Designing a minibinder against a MarR family regulator

An arginine on one helix of the target meets both an aspartate and a tyrosine of the starting binder, beside a patch of serine, proline and leucine. The target is a DNA-binding MarR family transcriptional regulator from Actinomycetes, and the binder is a helical protein of 66 residues.

Target: MTSSNSADALTIEQQICYAMHTTVRTFDAVYRELLAEHGLSYPQYIALMAIGEHGPLTVGALGEHMRLDSGTLSPLLKRMEAAGLVGRTRDPADERRVLVALTDPGRDRLAAVADVPRTIAARSGLTLPQLAELRRTLEQLTATLQETRD

Starting binder: QSELDELESFLYSEIDLYAIYVFHAKKAVKRNGGLPGDVAEYEEYKRILKFLQEQLAIVQALKAAQ

Computed backbone of the complex, before any changes:
């Protein structure tokens, strides 16, 4: 055996696993770069979109949309409030409940980042059909592997 | 000084993200009955989150000393 490049000795399965890990890390870096110029973490960006679409709403309802509990959300929302992006008001239907809503600056920030998903897709160099096929393949792989777990 | 502000902002962003990873990893441990792979991922994310929080505290102390 005379192979001088150990990467050429990897099985296709090992090569795919390495590629997936590298891709996730790279997507995280690109999101961080795009959102940093707007002062947002990725979770804050997701919260901003959810509050913009569904607000005003309780922290519990926001958690349902984001698949998080209120304890995980509270620190993130506190910083968004301190930054002037969200506000809290009493629920008119039940004054014991507190609703989270975007402020005018919050709506402006949401508009400023509306392009982020399209920018990432464009940077990928893949067409929308290619991205959709990739998503389907990754979802199928995940489901199949999860079924083998004890 | 402005480098400390940028580092603090970065650490807050990473803490937000890893808090979510810890939450979902904990749920996976519970949902799947404590599989070793899920437990390892949960423990790893907790260690990273703790490390980031410690770095944030150091950066905040350095800023306060300015």
């Amino acid at each position: 055996m005379t192979s001088s490049n150990s990467a050429d000795a990897l099985t296709i399965e090992q090569q795919i696993c390495y590629a997936m890990h590298t891709t996730v890390r790279t997507f995280d870096a690109v999101y961080r770069e795009l959102l940093a110029e707007h002062g947002l973490s990725y979770p804050q960006y997701i919260a901003l979109m959810a509050i913009g679409e569904h607000g005003p709403l309780t922290v519990g309802a926001l958690g349902e949309h984001m698949r998080l509990d209120s304890g995980t959300l509270s620190p993130l929302l506190k910083r968004m409030e301190a930054a002037g992006l969200v506000g809290r008001t009493r629920d008119p239907a039940d004054e014991r409940r507190v609703l989270v809503a975007l402020t005018d600056p919050g709506r402006d920030r949401l508009a400023a980042v509306a392009d982020v998903p399209r920018t990432i897709a464009a940077r990928s160099g893949l067409t929308l059909p290619q991205l959709a096929e990739l998503r389907r393949t990754l979802e199928q792989l995940t489901a199949t592997l999860q079924e083998t777990r004890d | 000084q402005s480098e400390l502000d940028e580092l603090e902002s970065f650490l807050y962003s990473e803490i937000d993200l890893y808090a979510i990873y810890v939450f979902h990893a904990k749920k996976a441990v519970k949902r799947n009955g404590g599989l070793p792979g899920d437990v390892a991922e949960y423990e790893e994310y907790k260690r990273i989150l703790k490390f980031l929080q410690e770095q944030l505290a150091i950066v905040q102390a350095l800023k306060a000393a300015q």

All structures and changes in binding here are computed, not measured in the lab. Each mutant is compared with the reference, the best design so far. Swaps are always in the binder, and target residues are marked as such.

1. Q: What do Y12F, L17F and F23I, all in the first helix, do?

A: Predicted affinity decreases sharply. In the reference, Y12 rests on target R79, L17 grazes target Y42 and P43, and F23 covers target L68 and D69. The model cannot place the mutant reliably, so no single swap can be blamed.

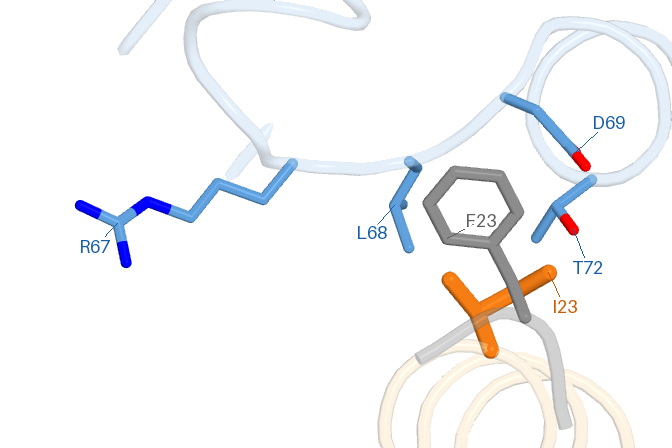
F23I beside target L68 and D69, with the old side chain gray, the new one orange and target residues blue. Throughout, dashed lines are the polar contacts of just the one model drawn; only those that persist from model to model count as bonds in the text.

2. Q: What about F23D with the loop swap L35A?

A: The pair is predicted to be harmless, and the reference stays. D23 keeps the contact with target L68 and hydrogen-bonds to target T72 and the backbone of target D69, while binder K27 gains a salt bridge to that aspartate. These gains may be offset by D23's like charge near target D69 and the loss of L35's packing on target R149 and D150.

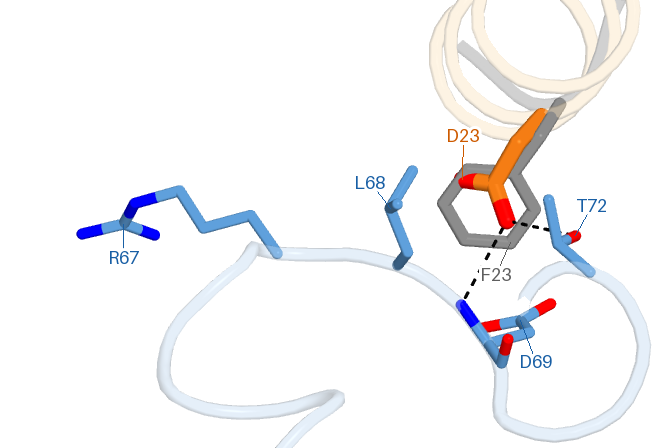
F23D with target L68, D69 and T72.

3. Q: How do L17E, F23Y and L35I fare?

A: They come out behind in the prediction. No dependable pose emerges to explain why. Burying a charge near target Y42 and P43 could be costly, as could reshaping the packing at binder positions 23 and 35.

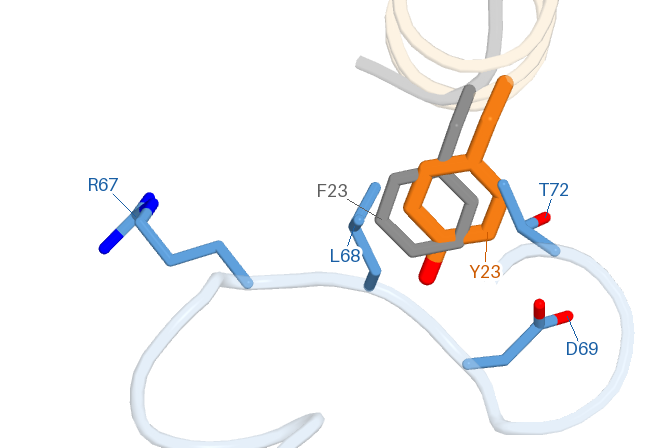
F23Y near target L68 and D69.

4. Q: What follows from Y12R and L17V?

A: This mutant is less likely to bind, by the model. Its placement is uncertain, but an arginine replacing the ring against target R79 would plausibly be repelled. Valine also shortens the reach toward target Y42 and P43.

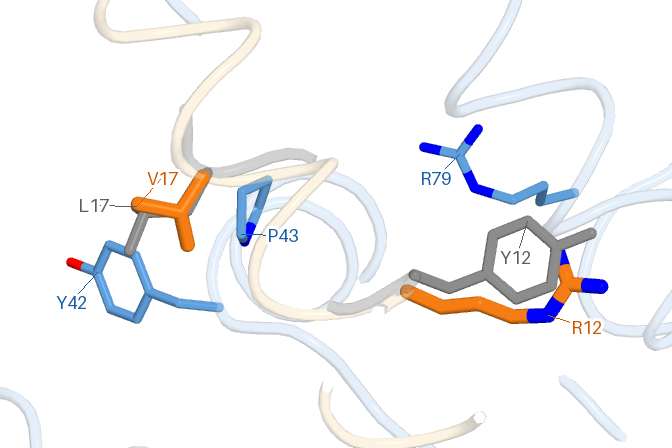
L17V and Y12R with target Y42, P43 and R79.

5. Q: What happens with F10Y and Y12W in the first helix?

A: Predicted affinity increases, and this mutant becomes the reference. The partners are unchanged: Y10 lies against target R32, and W12 against target R79. Electron-rich rings suit arginine's flat, positive end, and tryptophan offers a broader face, which may explain the gain, though neither swap is tested alone.

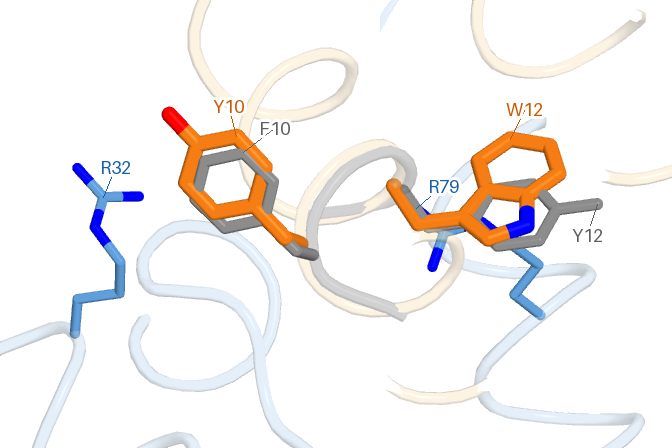
F10Y and Y12W with target R32 and R79.

6. Q: How about E14R in the first helix and D38S in the second?

A: They are predicted to be very harmful. E14 loses its salt bridge to target R32, and R14 puts a like charge there, despite pairing with target D28. S38 gives up the bridge to target R149, which now has binder R31 nearby, and L35 leaves target D150. Stripping both arginines of acidic partners is a likely cause.

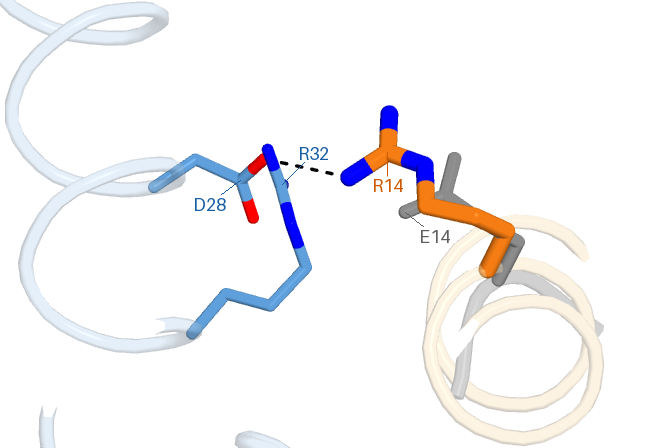
E14R with target D28 and R32.

7. Q: What is the effect of D16N and A19L in the first helix, plus D38E?

A: The mutant falls far behind in the prediction and has no reliable pose. In the reference, D16 hydrogen-bonds to target S41, touches target P43 and L76, and forms a salt bridge with target R79. Neutral asparagine cannot make that bridge, although extra bulk near target T72 or a longer acid at target R149 may also matter.

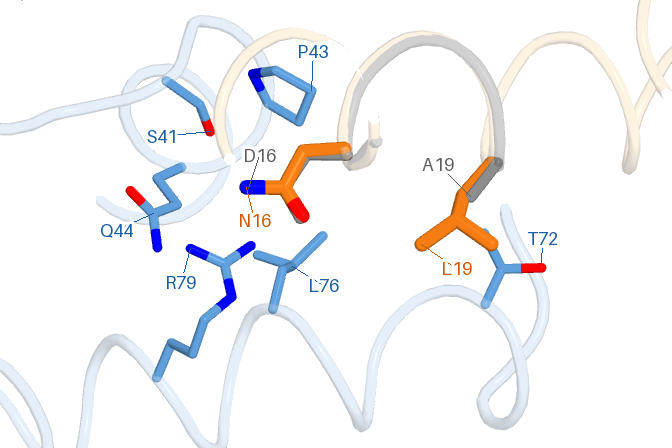
D16N and A19L overlaid on the reference pose, with target S41, T72 and R79.

8. Q: Where do F23M and the second-helix swap I48T lead?

A: Predicted affinity is about level, and neither is kept. Methionine preserves the packing on target L68 and D69 and adds target T72, while S13 and H24 lose their contacts. Position 48 has no lasting contact either way. A ring at 23 appears dispensable.

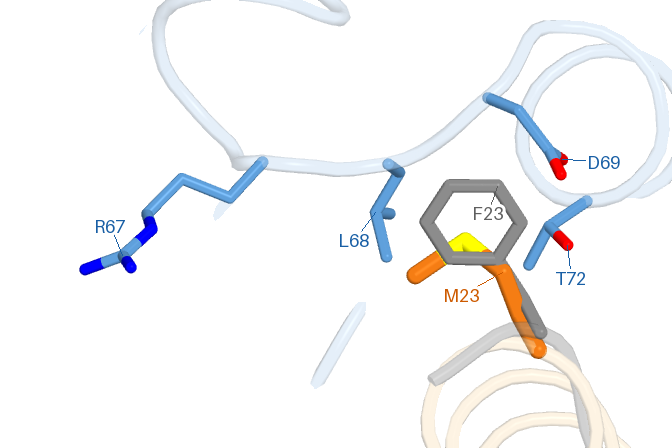
F23M beside target L68, D69 and T72.

9. Q: What do W12Y and E14K do?

A: Predicted affinity decreases. Y12 still meets target R79, with a smaller ring, while K14 turns the salt bridge with target R32 into a meeting of positive charges. This echoes mutant 6, though losing tryptophan may contribute.

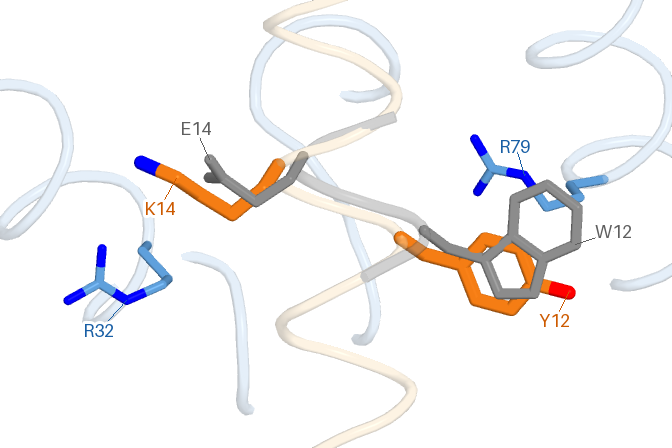
W12Y and E14K with target R32 and R79.

10. Q: And E14D with A19M?

A: The prediction is roughly a tie, so the reference stands. The shorter D14 still bridges to target R32, suggesting that charge matters more than length here. M19 packs against target T72 and P75, where alanine only brushes the threonine, without evident benefit.

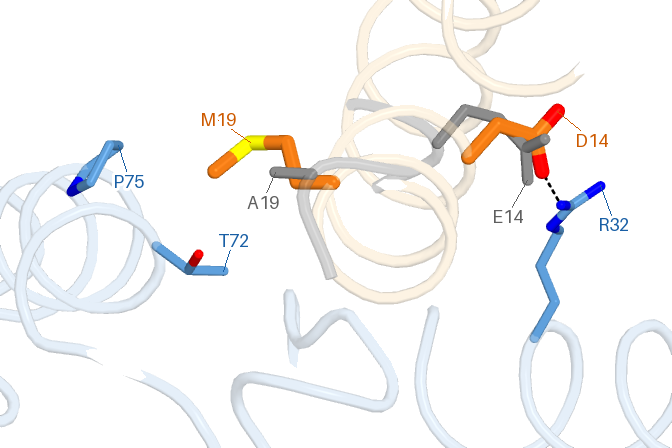
A19M and E14D with target R32, T72 and P75.

11. Q: How do the first-helix swaps I20Y and F23M fare?

A: Binding becomes much less likely, by the model, which finds no convincing pose. I20 sits against target P43 and L68 in the reference. Since F23M is tolerated in mutant 8, suspicion falls on tyrosine, probably too large for this nonpolar spot.

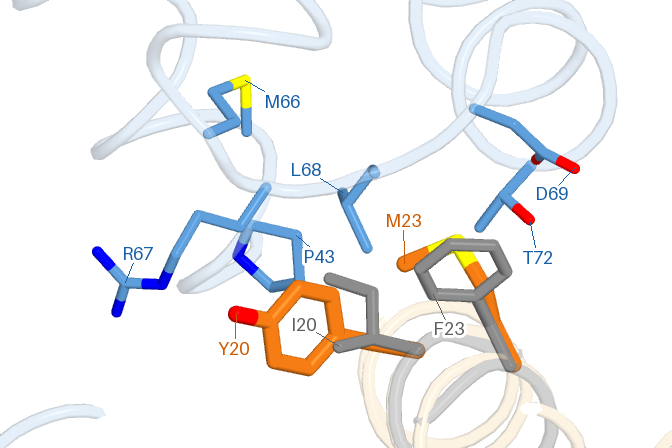
I20Y and F23M overlaid on the reference pose, with target P43, L68 and D69.

12. Q: What comes of L11N in the first helix, with F23Q and L35A?

A: The combination is predicted to be harmful. Q23 adds hydrogen bonds to target T72 and the backbone of target R67 and D69, but H24 loses its packing and A35 only skims target R149. Position 11 has no steady target contact, so any cost of asparagine there may lie in a less stable binder helix.

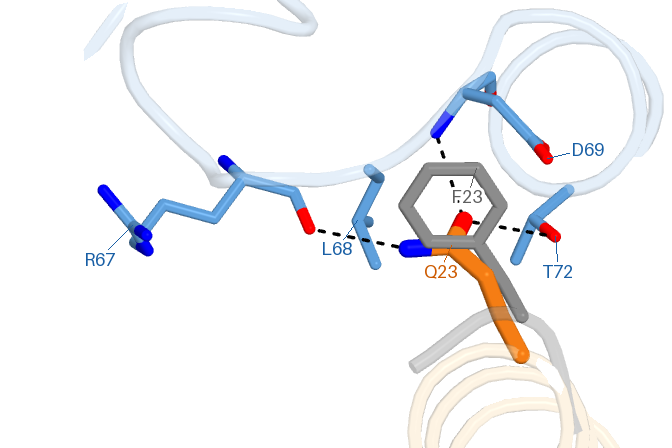
F23Q with target R67, D69 and T72.

13. Q: What about Q1M, at the binder's tip, and I20V?

A: This mutant comes out ahead in the prediction and becomes the reference. Position 1 stays out of the interface, while V20 keeps isoleucine's contacts with target P43 and L68. The smaller branched side chain may fit more comfortably, but the contacts alone do not explain the gain.

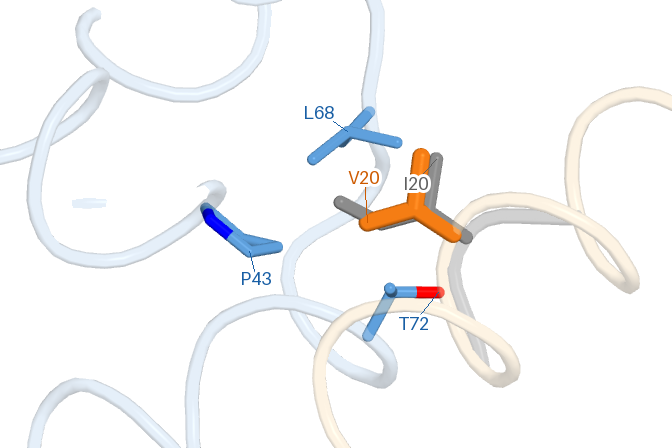
I20V with target P43 and L68.

14. Q: What do Y21K and F23D in the first helix do alongside Q55K in the second?

A: Predicted affinity increases, and all three enter the reference. As in mutant 2, D23 hydrogen-bonds to target T72 and the backbone of target D69, and binder K27 bridges to that aspartate, perhaps easing repulsion between the acids. K21 drops tyrosine's faint touch on target D28, H24 no longer packs against target R67, and position 55 stays off the interface. Keeping L35 this time may let D23 pay off, or the new lysines may help.

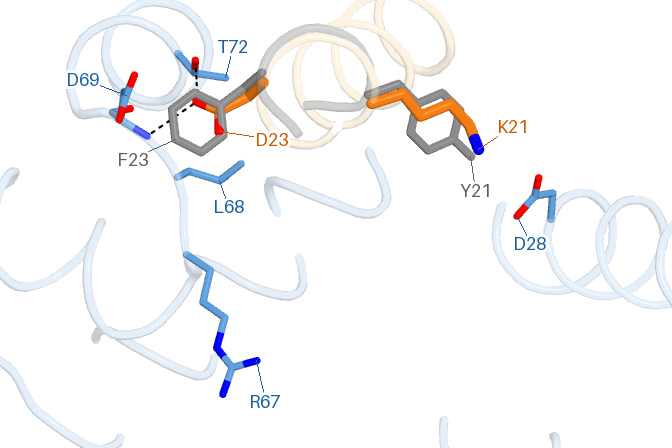
F23D and Y21K with target D28, D69 and T72.

15. Q: What results from D16E, L17F and A19L?

A: Predicted affinity drops steeply. E16 keeps the links to target S41 and R79 and adds a hydrogen bond to target Q44, while L19 still only brushes target T72. F17 settles against target D28 and R32, and K21 and H24 gain polar contacts. However, Y10, N32 and L35 lose target R32, Q146 and R149, respectively. The larger side chains may shift the helix, trading good contacts for poorer ones.

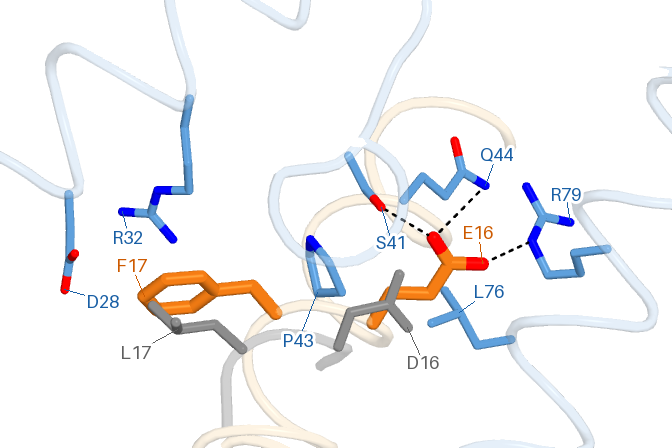
D16E and L17F with target D28, R32, S41, Q44 and R79.

16. Q: How do D16A and H24M, both in the first helix, turn out?

A: They land far behind in the prediction, with no trustworthy pose. Alanine can make neither D16's hydrogen bond to target S41 nor its salt bridge to target R79. H24 only grazes target M66, R67 and L68, so D16A is the likelier cause.

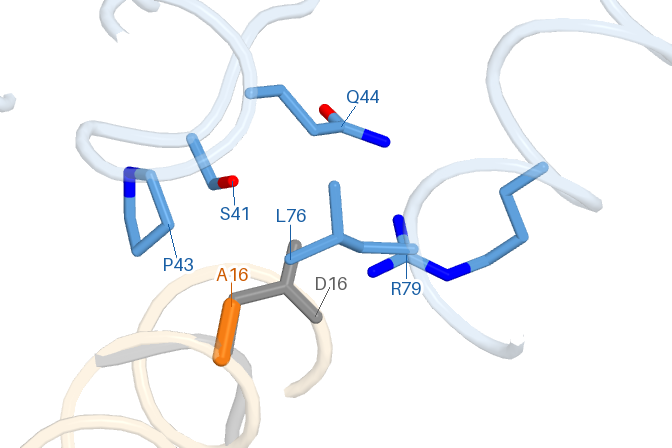
D16A overlaid on the reference pose, with target S41, P43 and R79.

17. Q: What happens with D16N and the first-helix swap K27R?

A: The mutant is far less likely to bind, by the model, and its placement is unresolved. Arginine could in principle keep K27's salt bridge to target D69, whereas asparagine removes the charge facing target R79. As in mutant 7, D16N is suspect but not isolated.

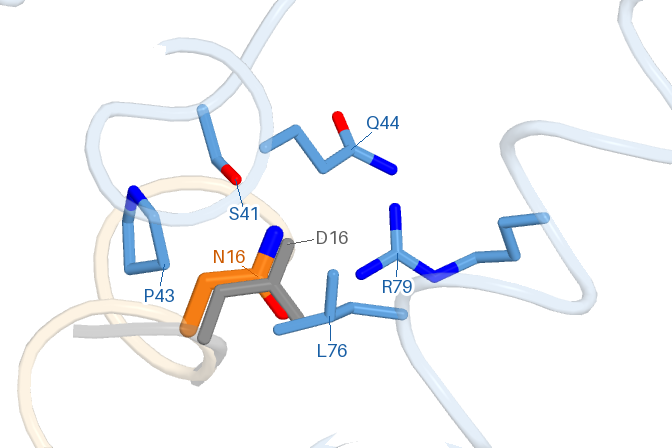
D16N overlaid on the reference pose, with target S41, P43 and R79.

The best design is mutant 14, far ahead of the start in the prediction. It carries Q1M, F10Y, Y12W, I20V, Y21K, F23D and Q55K.

Final binder: MSELDELESYLWSEIDLYAVKVDHAKKAVKRNGGLPGDVAEYEEYKRILKFLQEKLAIVQALKAAQ

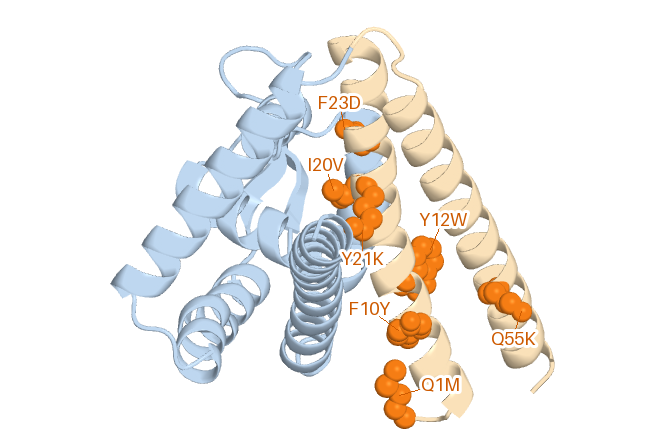
The final complex, with the target pale blue, the binder pale orange and side chains that differ from the start as orange spheres.

The predictions favor an interface carried by the binder's first helix. Aspartate at 16 faces target S41 and R79, tyrosine at 10 and tryptophan at 12 lie against target arginines, and a compact valine at 20 meets target P43 and L68. Position 23 is more permissive, with aspartate suiting it alongside K27. An acid at 14 complements target R32, and L35 and D38 appear worth keeping for target R149.

The model disfavors every mutant that replaces D16, even with glutamate, although each carries other swaps too. Its results also argue against positive charges at 12 or 14, a bulky ring at 20, and replacing L17.